Researcher: The starting design is a 77-residue minibinder against a Paenibacillus enzyme resembling the ribosomal protein S18 acetylase RimI.

Target: MRNGQDMQIEQIGDNELDSITELYNDVTRHMRKQGIDQWDQYYPTKPVFQNDLLNGHLYGIRKDWQWIGAVAVNEEQDTAFEGLPWQDPSGSWMVIHRLAVHPDYQGRGIGKKLLLFAEAEAVKKGYTSIRLDAYSANPSAVGMYEKAGYNRIGEVRYPFRKYPFHVYEKMISPELRPS

Starting design: DDDDDDDEEFYEKLADLVIKYMKEAGLPDVDEDELLKVLKKMMKKNPEETPYMMAKELMDPKKRRKVLKEILDELSQ

A model of the two together, with the target as the first chain:
């Protein structure tokens, strides 16, 4: 079976609000059962997903009529990112948000596939760097980004989370960007 | 069930944050029980507003003053 070539990442249409919400609810429930308080009943929620969908920022992988992974990409960053020691403080950056893989499909490289897709989009669109945060108490997410070459440049705290989020940056080589 | 108890904890943490910033801004002391009632009322009026989202707005210096004013206006009703 040719992994990756048989599962295509596609832009998620705005008629998919309920089905994508189901994915994120399953991920949230799973993380909380593991004692990871990254997400809860107040974040992320339908208004967040609806905004992602309306703007065409949400991409995903479907299997057996079910979303099994998703990622949002845009240029929006939390105000807590301002003033961090970015390597690319004056460039154009893409921000990765809410990368998630359905619990039944974790450990199969789907998270990495979503990340590589987002990086390819950043290269194609001419961004100079990629930014994201990862919950320090979520070792699977932290491990994935660090193995993918993201550099930790600081940390931020969000409300109602026990631990900080690591803030990461990855530079896009000038040779890879279109002119 | 368990959801109601979890919701109350989030509102209590939000109220603590509001009281902190009101004190820093030199605003009057507020009764915590009345503040909790107002916060829940405001979020019923705007379903897109959650305790998390309001807390993030309060932590943003650019948005904080407007959020505090909205809360004070509701407390004076």
């Amino acid at each position: 079976m040719r992994n990756g070539q048989d599962m295509q990442i596609e832009q998620i249409g705005d008629n998919e609000l309920d089905s994508i919400t189901e994915l994120y609810n399953d991920v949230t429930r799973h993380m909380r059962k593991q004692g990871i308080d990254q997400w809860d009943q107040y974040y992320p929620t339908k208004p967040v997903f609806q905004n992602d969908l309306l703007n065409g920022h949400l991409y995903g992988i479907r299997k057996d009529w079910q979303w099994i992974g998703a990622v949002a990409v845009n240029e929006e960053q939390d105000t807590a990112f301002e003033g961090l020691p970015w390597q690319d403080p004056s460039g154009s950056w893409m921000v990765i948000h809410r990368l998630a893989v359905h619990p039944d499909y974790q450990g199969r490289g789907i998270g990495k596939k979503l990340l590589l897709f987002a990086e390819a989009e950043a290269v194609k669109k001419g961004y100079t760097s990629i930014r994201l945060d990862a919950y320090s108490a979520n070792p699977s997410a932290v491990g994935m980004y660090e193995k993918a070459g993201y550099n930790r440049i600081g940390e931020v705290r969000y409300p109602f989370r026990k631990y900080p989020f690591h803030v990461y940056e990855k530079m896009i080589s000038p040779e890879l960007r279109p002119s | 069930d368990d959801d109601d108890d979890d919701d109350e904890e989030f509102y209590e943490k939000l109220a603590d944050l509001v009281i902190k910033y009101m004190k820093e801004a030199g605003l009057p002391d507020v009764d915590e029980d009345e503040l909790l009632k107002v916060l829940k009322k405001m979020m019923k009026k705007n379903p897109e507003e959650t305790p998390y989202m309001m807390a993030k707005e309060l932590m943003d210096p650019k948005k904080r003053r407007k959020v505090l004013k909205e809360i004070l206006d509701e407390l004076s009703q």

How does it sit?

Modeller: Its third helix lies against target loops rich in aromatic residues, with binder P51, Y52, A55 and M59 covering a patch formed by target Y42, Y43, P159, F160 and R161. Binder D7 and T50 hydrogen-bond to target Y42, while F10 and K13 in the first helix lean on target F160. Binder K56 and K62 form salt bridges with target D78 and E82, respectively. These structures and all the outcomes are computed predictions, unconfirmed by experiment.

Researcher: What happens with D6E, A15M and E32K in the binder?

Modeller: This mutant scores level with the start, which remains the incumbent. Loop residue D6 only grazes target Q41, whereas the longer glutamate reaches a salt bridge with target R32. Binder positions 15 and 32, in the first and second helices, make no lasting target contact before or after.

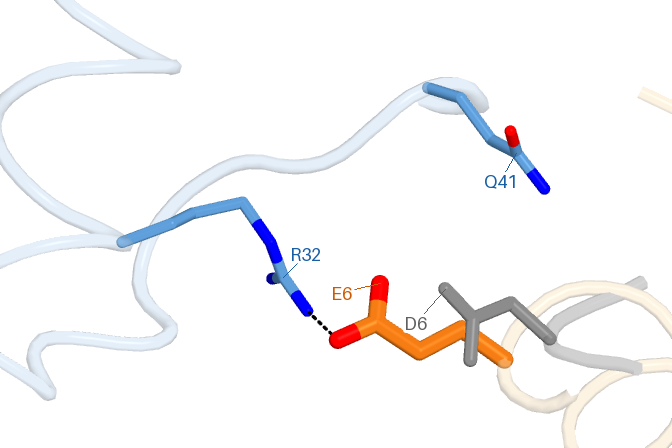
Binder D6E near target R32 and Q41, with the old side chain gray, the new one orange and target residues blue. In every panel, a dashed line is a polar contact in that particular model; the text counts only contacts that most of the models share.

Researcher: And D6E together with F10T and Y52F?

Modeller: The predicted effect is positive, and all three changes carry forward. E6 again pairs with target R32. The smaller T10 gives up target D40 but keeps Y42 and F160. Without its hydroxyl, the ring at 52 trades target F160 for Y42 and Y158, retaining Y43, P159 and R161. The aromatic patch may be better fitted, but no single change can take the credit.

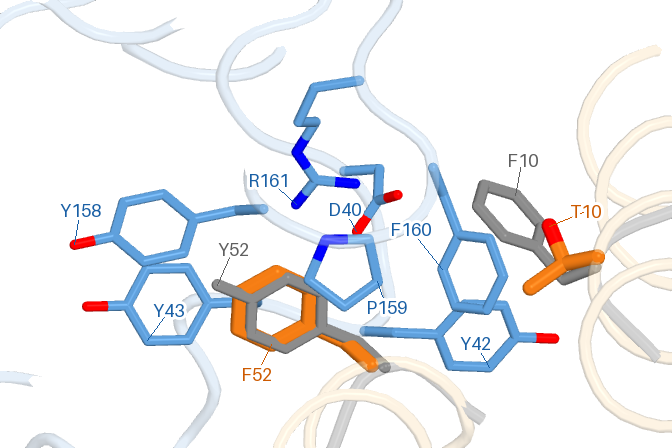
Binder Y52F and F10T with target D40, Y42, Y43 and Y158 through R161.

Researcher: What does E6N do?

Modeller: The predicted effect is neutral, so E6 stays. Asparagine loses the salt bridge to target R32 and finds no steady replacement, which suggests that this charge pair contributes little.

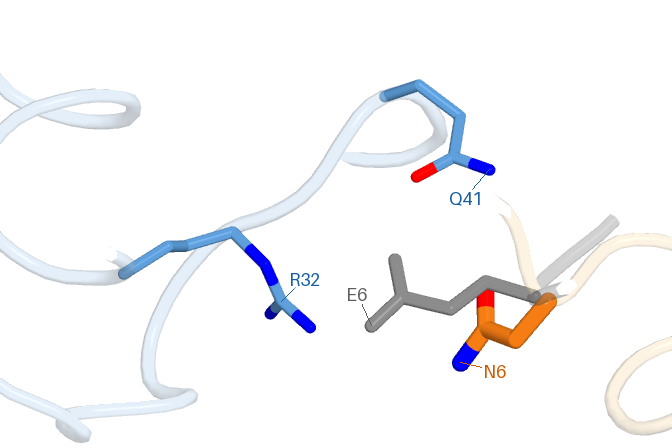
Binder E6N beside target R32 and Q41.

Researcher: How about P47L, in the binder loop before the third helix?

Modeller: It scores about the same as the incumbent and is not kept. Proline and leucine alike merely brush the target's own P47, so the extra hydrophobic surface probably has little to rest against.

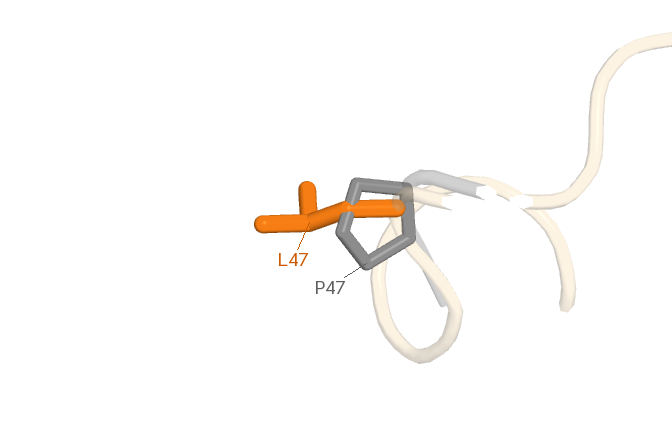
Binder P47L, with no target residue close enough to draw.

Researcher: What about F52I, K56N and K62N together?

Modeller: That mutant scores far below the incumbent and is dropped. It replaces the ring nestled among the target's tyrosines with a branched aliphatic group, and removes the charges that pair with target D78 and E82. Its placement on the target is too uncertain to describe new contacts, and the combination does not show which loss matters.

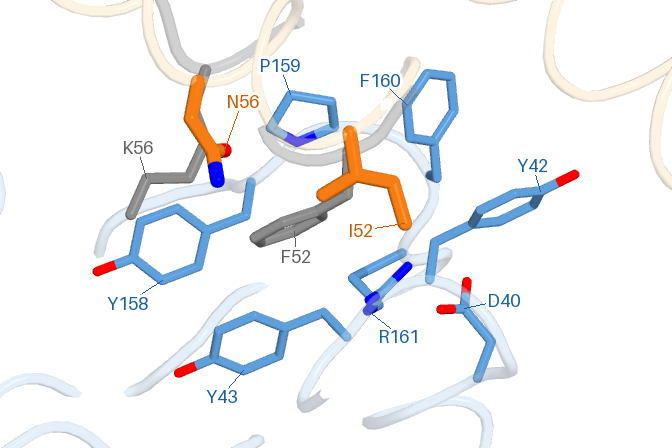
Binder F52I and K56N with target D40, Y42, Y43 and Y158 through R161.

Researcher: How do D7L, T10V and Y11Q fare?

Modeller: The mutant is expected to be a weaker binder, so the incumbent stands. At loop position 7, leucine rests against target Y42 but loses aspartate's hydrogen bond to it. V10 meets target Y42 and F160 as threonine does, while Q11, in the first helix, loses tyrosine's faint contact with Y42. A poorer fit around that target residue is a plausible cause.

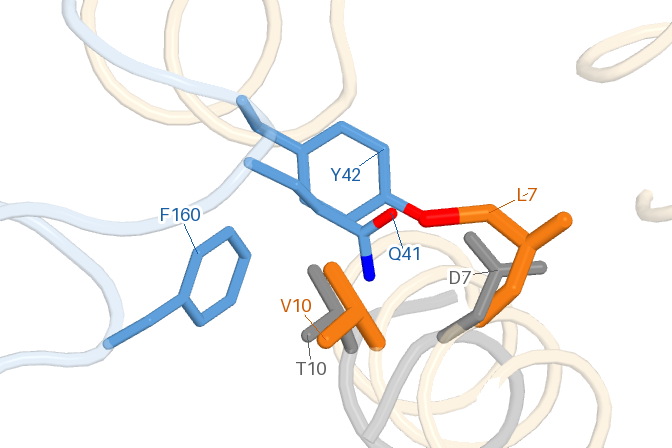
Binder T10V and D7L beside target Q41, Y42 and F160.

Researcher: And D7A, Y11I and K13N?

Modeller: The predicted effect is negative, and none is kept. A7 only skims target Q41 and Y42, I11 stays marginal against Y42, and N13 retains lysine's contact with target F160. Like the previous mutant, this one loses the D7 hydrogen bond, but both also replace Y11, so the cause is unresolved.

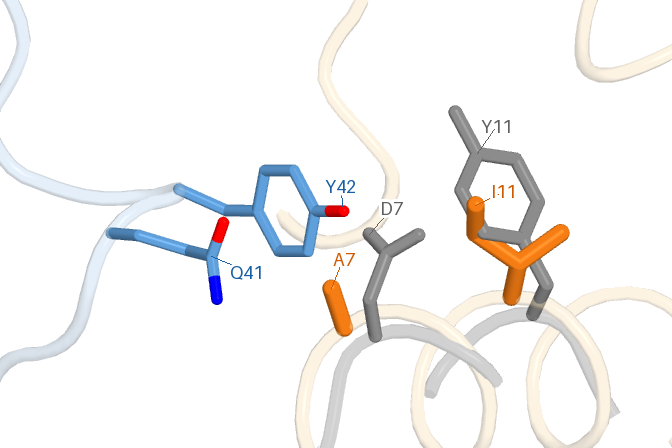
Binder D7A and Y11I near target Q41 and Y42.

Researcher: What does K62N do alone?

Modeller: It scores on a par with the incumbent, which keeps K62. This loop position loses its salt bridge to target E82 and gains nothing, so the pair appears dispensable. The earlier large drop therefore more likely involves F52I, K56N or both.

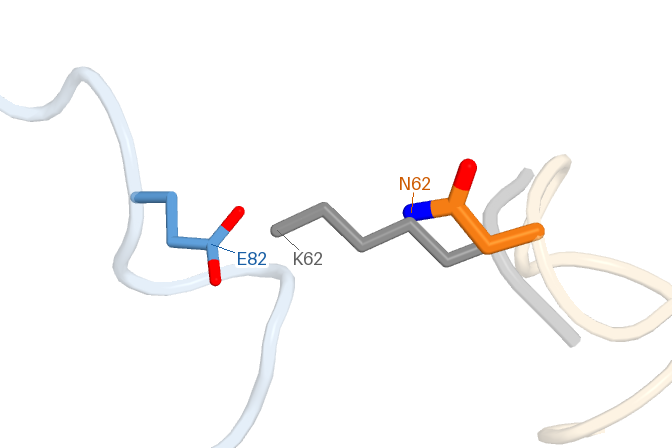
Binder K62N beside target E82.

Researcher: What if F52Y restores the tyrosine?

Modeller: Predicted binding is essentially unchanged, and F52 stays. Tyrosine keeps all of phenylalanine's partners and adds target F160. Either ring seems to suit this site, so Y52F alone is unlikely to explain the earlier gain.

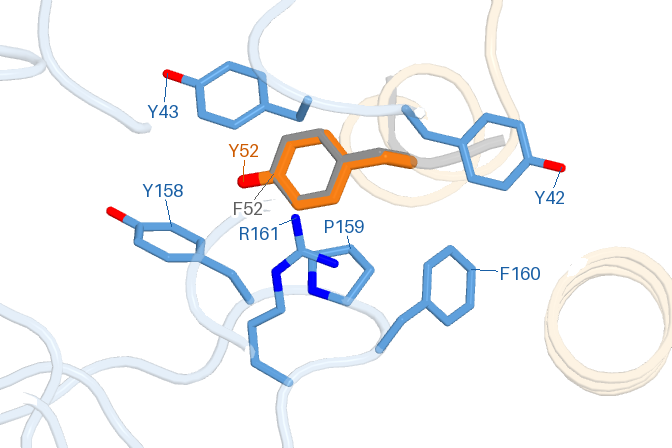
Binder F52Y among target Y42, Y43 and Y158 through R161.

Researcher: What about E48A, in the loop before the third helix?

Modeller: This mutant scores above the incumbent and replaces it. Both side chains lie against target P47. A proline ring offers a carboxylate no partner, so a small nonpolar group may make the same contact without the cost of drawing a charge away from water.

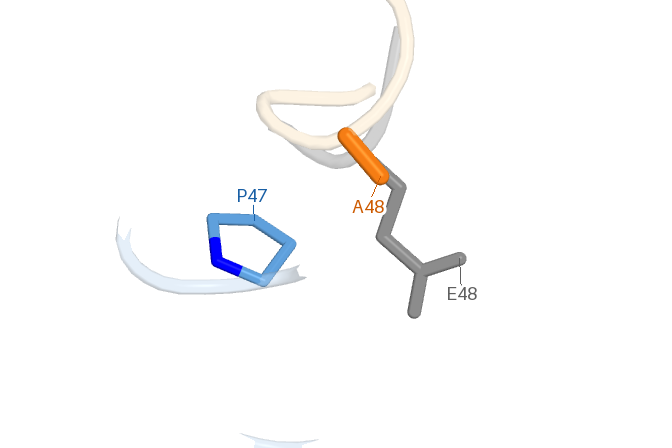
Binder E48A beside target P47.

Researcher: And M43K, in the binder's second helix?

Modeller: It is expected to be a stronger binder and becomes the incumbent. Methionine has no persistent target contact, whereas lysine lies against target Y42, where its long chain and positive charge may suit the aromatic ring. Other contacts shift too. Binder E6 exchanges its salt bridge with target R32 for a hydrogen bond to Y42. Binder D7 loses its earlier hydrogen bonds to target Q41 and Y42, instead resting on Y42 and making a backbone hydrogen bond with it. The gain may reflect this whole rearrangement.

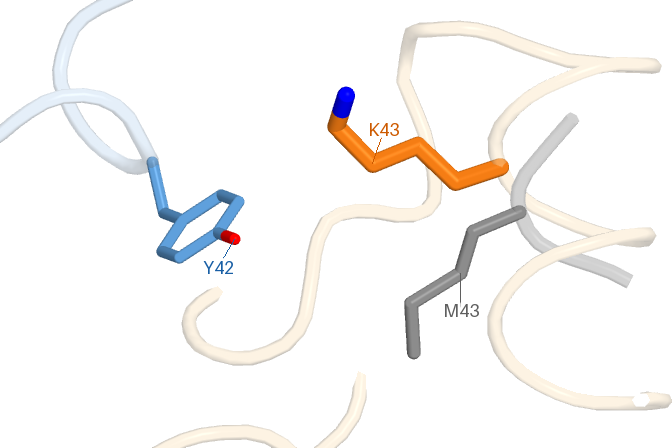
Binder M43K beside target Y42.

Researcher: How does P51L fare, at the start of the third helix?

Modeller: The predicted effect is strongly negative, so proline stays. P51 sits against target Y42, while the leucine mutant cannot be placed reliably. Proline is compact and well suited to beginning a helix, so it may set the local shape as well as supply a contact.

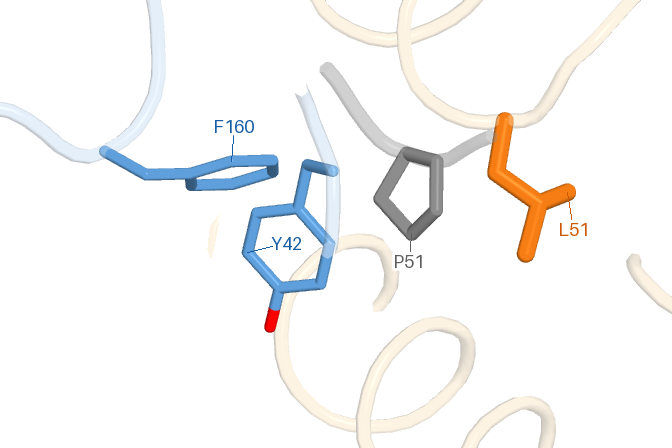
Binder P51L with target Y42 and F160.

Researcher: What about P51I, F52L and D60T?

Modeller: This mutant is expected to be a much weaker binder and is discarded. In the incumbent, P51 and F52 meet the aromatic patch, and loop residue D60 hydrogen-bonds to target T79. No dependable arrangement emerges for their replacements. The result fits the earlier trouble with changes at 51 and 52, without separating the three effects.

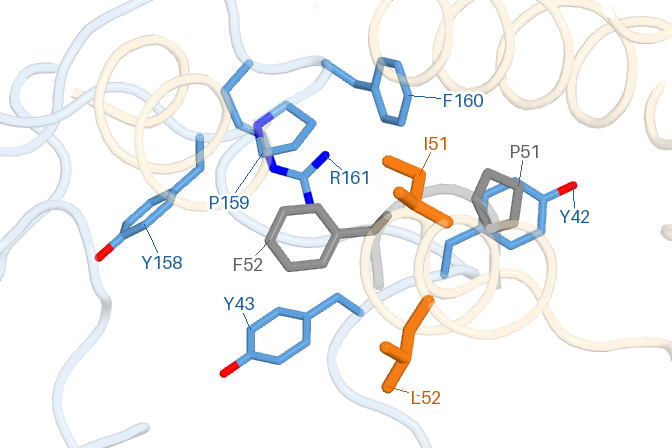
Binder F52L and P51I, laid onto the earlier design's pose, with target Y42, Y43 and Y158 through R161.

Researcher: What does T50Y do, just before that helix?

Modeller: It scores far below the incumbent, which retains T50. Threonine touches target Y42 and hydrogen-bonds to its backbone, while tyrosine makes no stable target contact. Binder E6 and D7 also lose their hold on Y42, although F52 gains target F160. Tyrosine probably carries its hydroxyl too far out, on too bulky a group, to stand in for threonine.

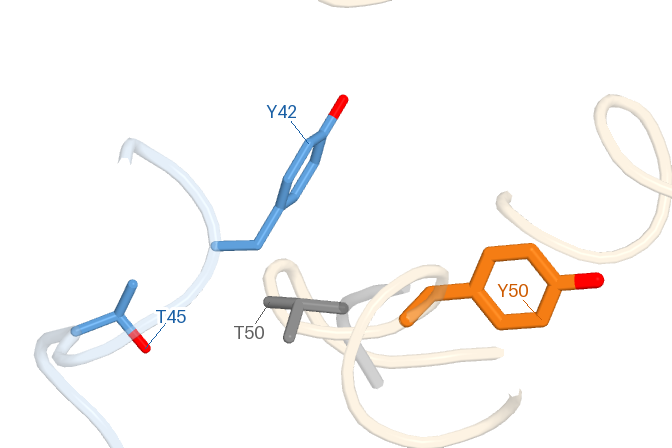
Binder T50Y near target Y42 and T45.

Researcher: And Y11V?

Modeller: The predicted effect is large and negative, so Y11 remains. In this incumbent its ring rests on target Y42, a contact the shorter valine loses. Binder E6 switches from Y42 back to target R32, D7 swaps its backbone hydrogen bond with Y42 for the earlier kind, and binder M53 loses target Y43. Y11 may thus help organize the interface beyond its own contact.

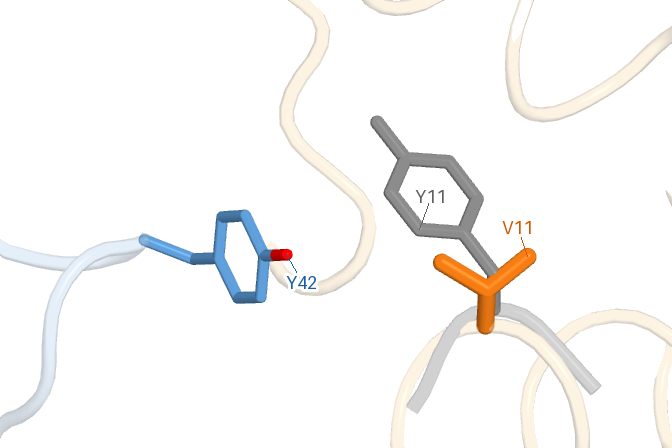
Binder Y11V beside target Y42.

Researcher: Which design is best overall?

Modeller: The one carrying D6E, F10T, M43K, E48A and Y52F. It scores far above the start, and its interface is predicted with confidence.

Final design: DDDDDEDEETYEKLADLVIKYMKEAGLPDVDEDELLKVLKKMKKKNPAETPFMMAKELMDPKKRRKVLKEILDELSQ

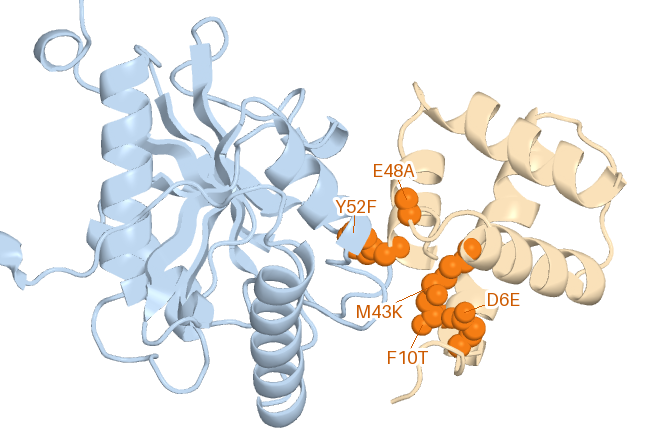
The final complex, with the target pale blue, the binder pale orange and side chains that differ from the start as orange spheres.

Researcher: What does this target want from a binder?

Modeller: The predictions favor surrounding target Y42, here with binder E6, D7, T10, Y11, K43, T50, P51 and F52, while the third helix also covers target P159 and F160. They favor tyrosine at binder position 11, lysine at 43, a short hydrogen-bonding side chain at 50, proline at 51 and either phenylalanine or tyrosine at 52. At 48, facing target P47, small and nonpolar is preferred to acidic. Binder D7, T10 and K56 are sensible to keep, though the evidence comes only from combined changes. Salt bridges to target R32 and E82 appear optional. The changes to avoid are a bulky ring at 50, leucine at 51 and valine at 11, along with combinations that make 52 aliphatic.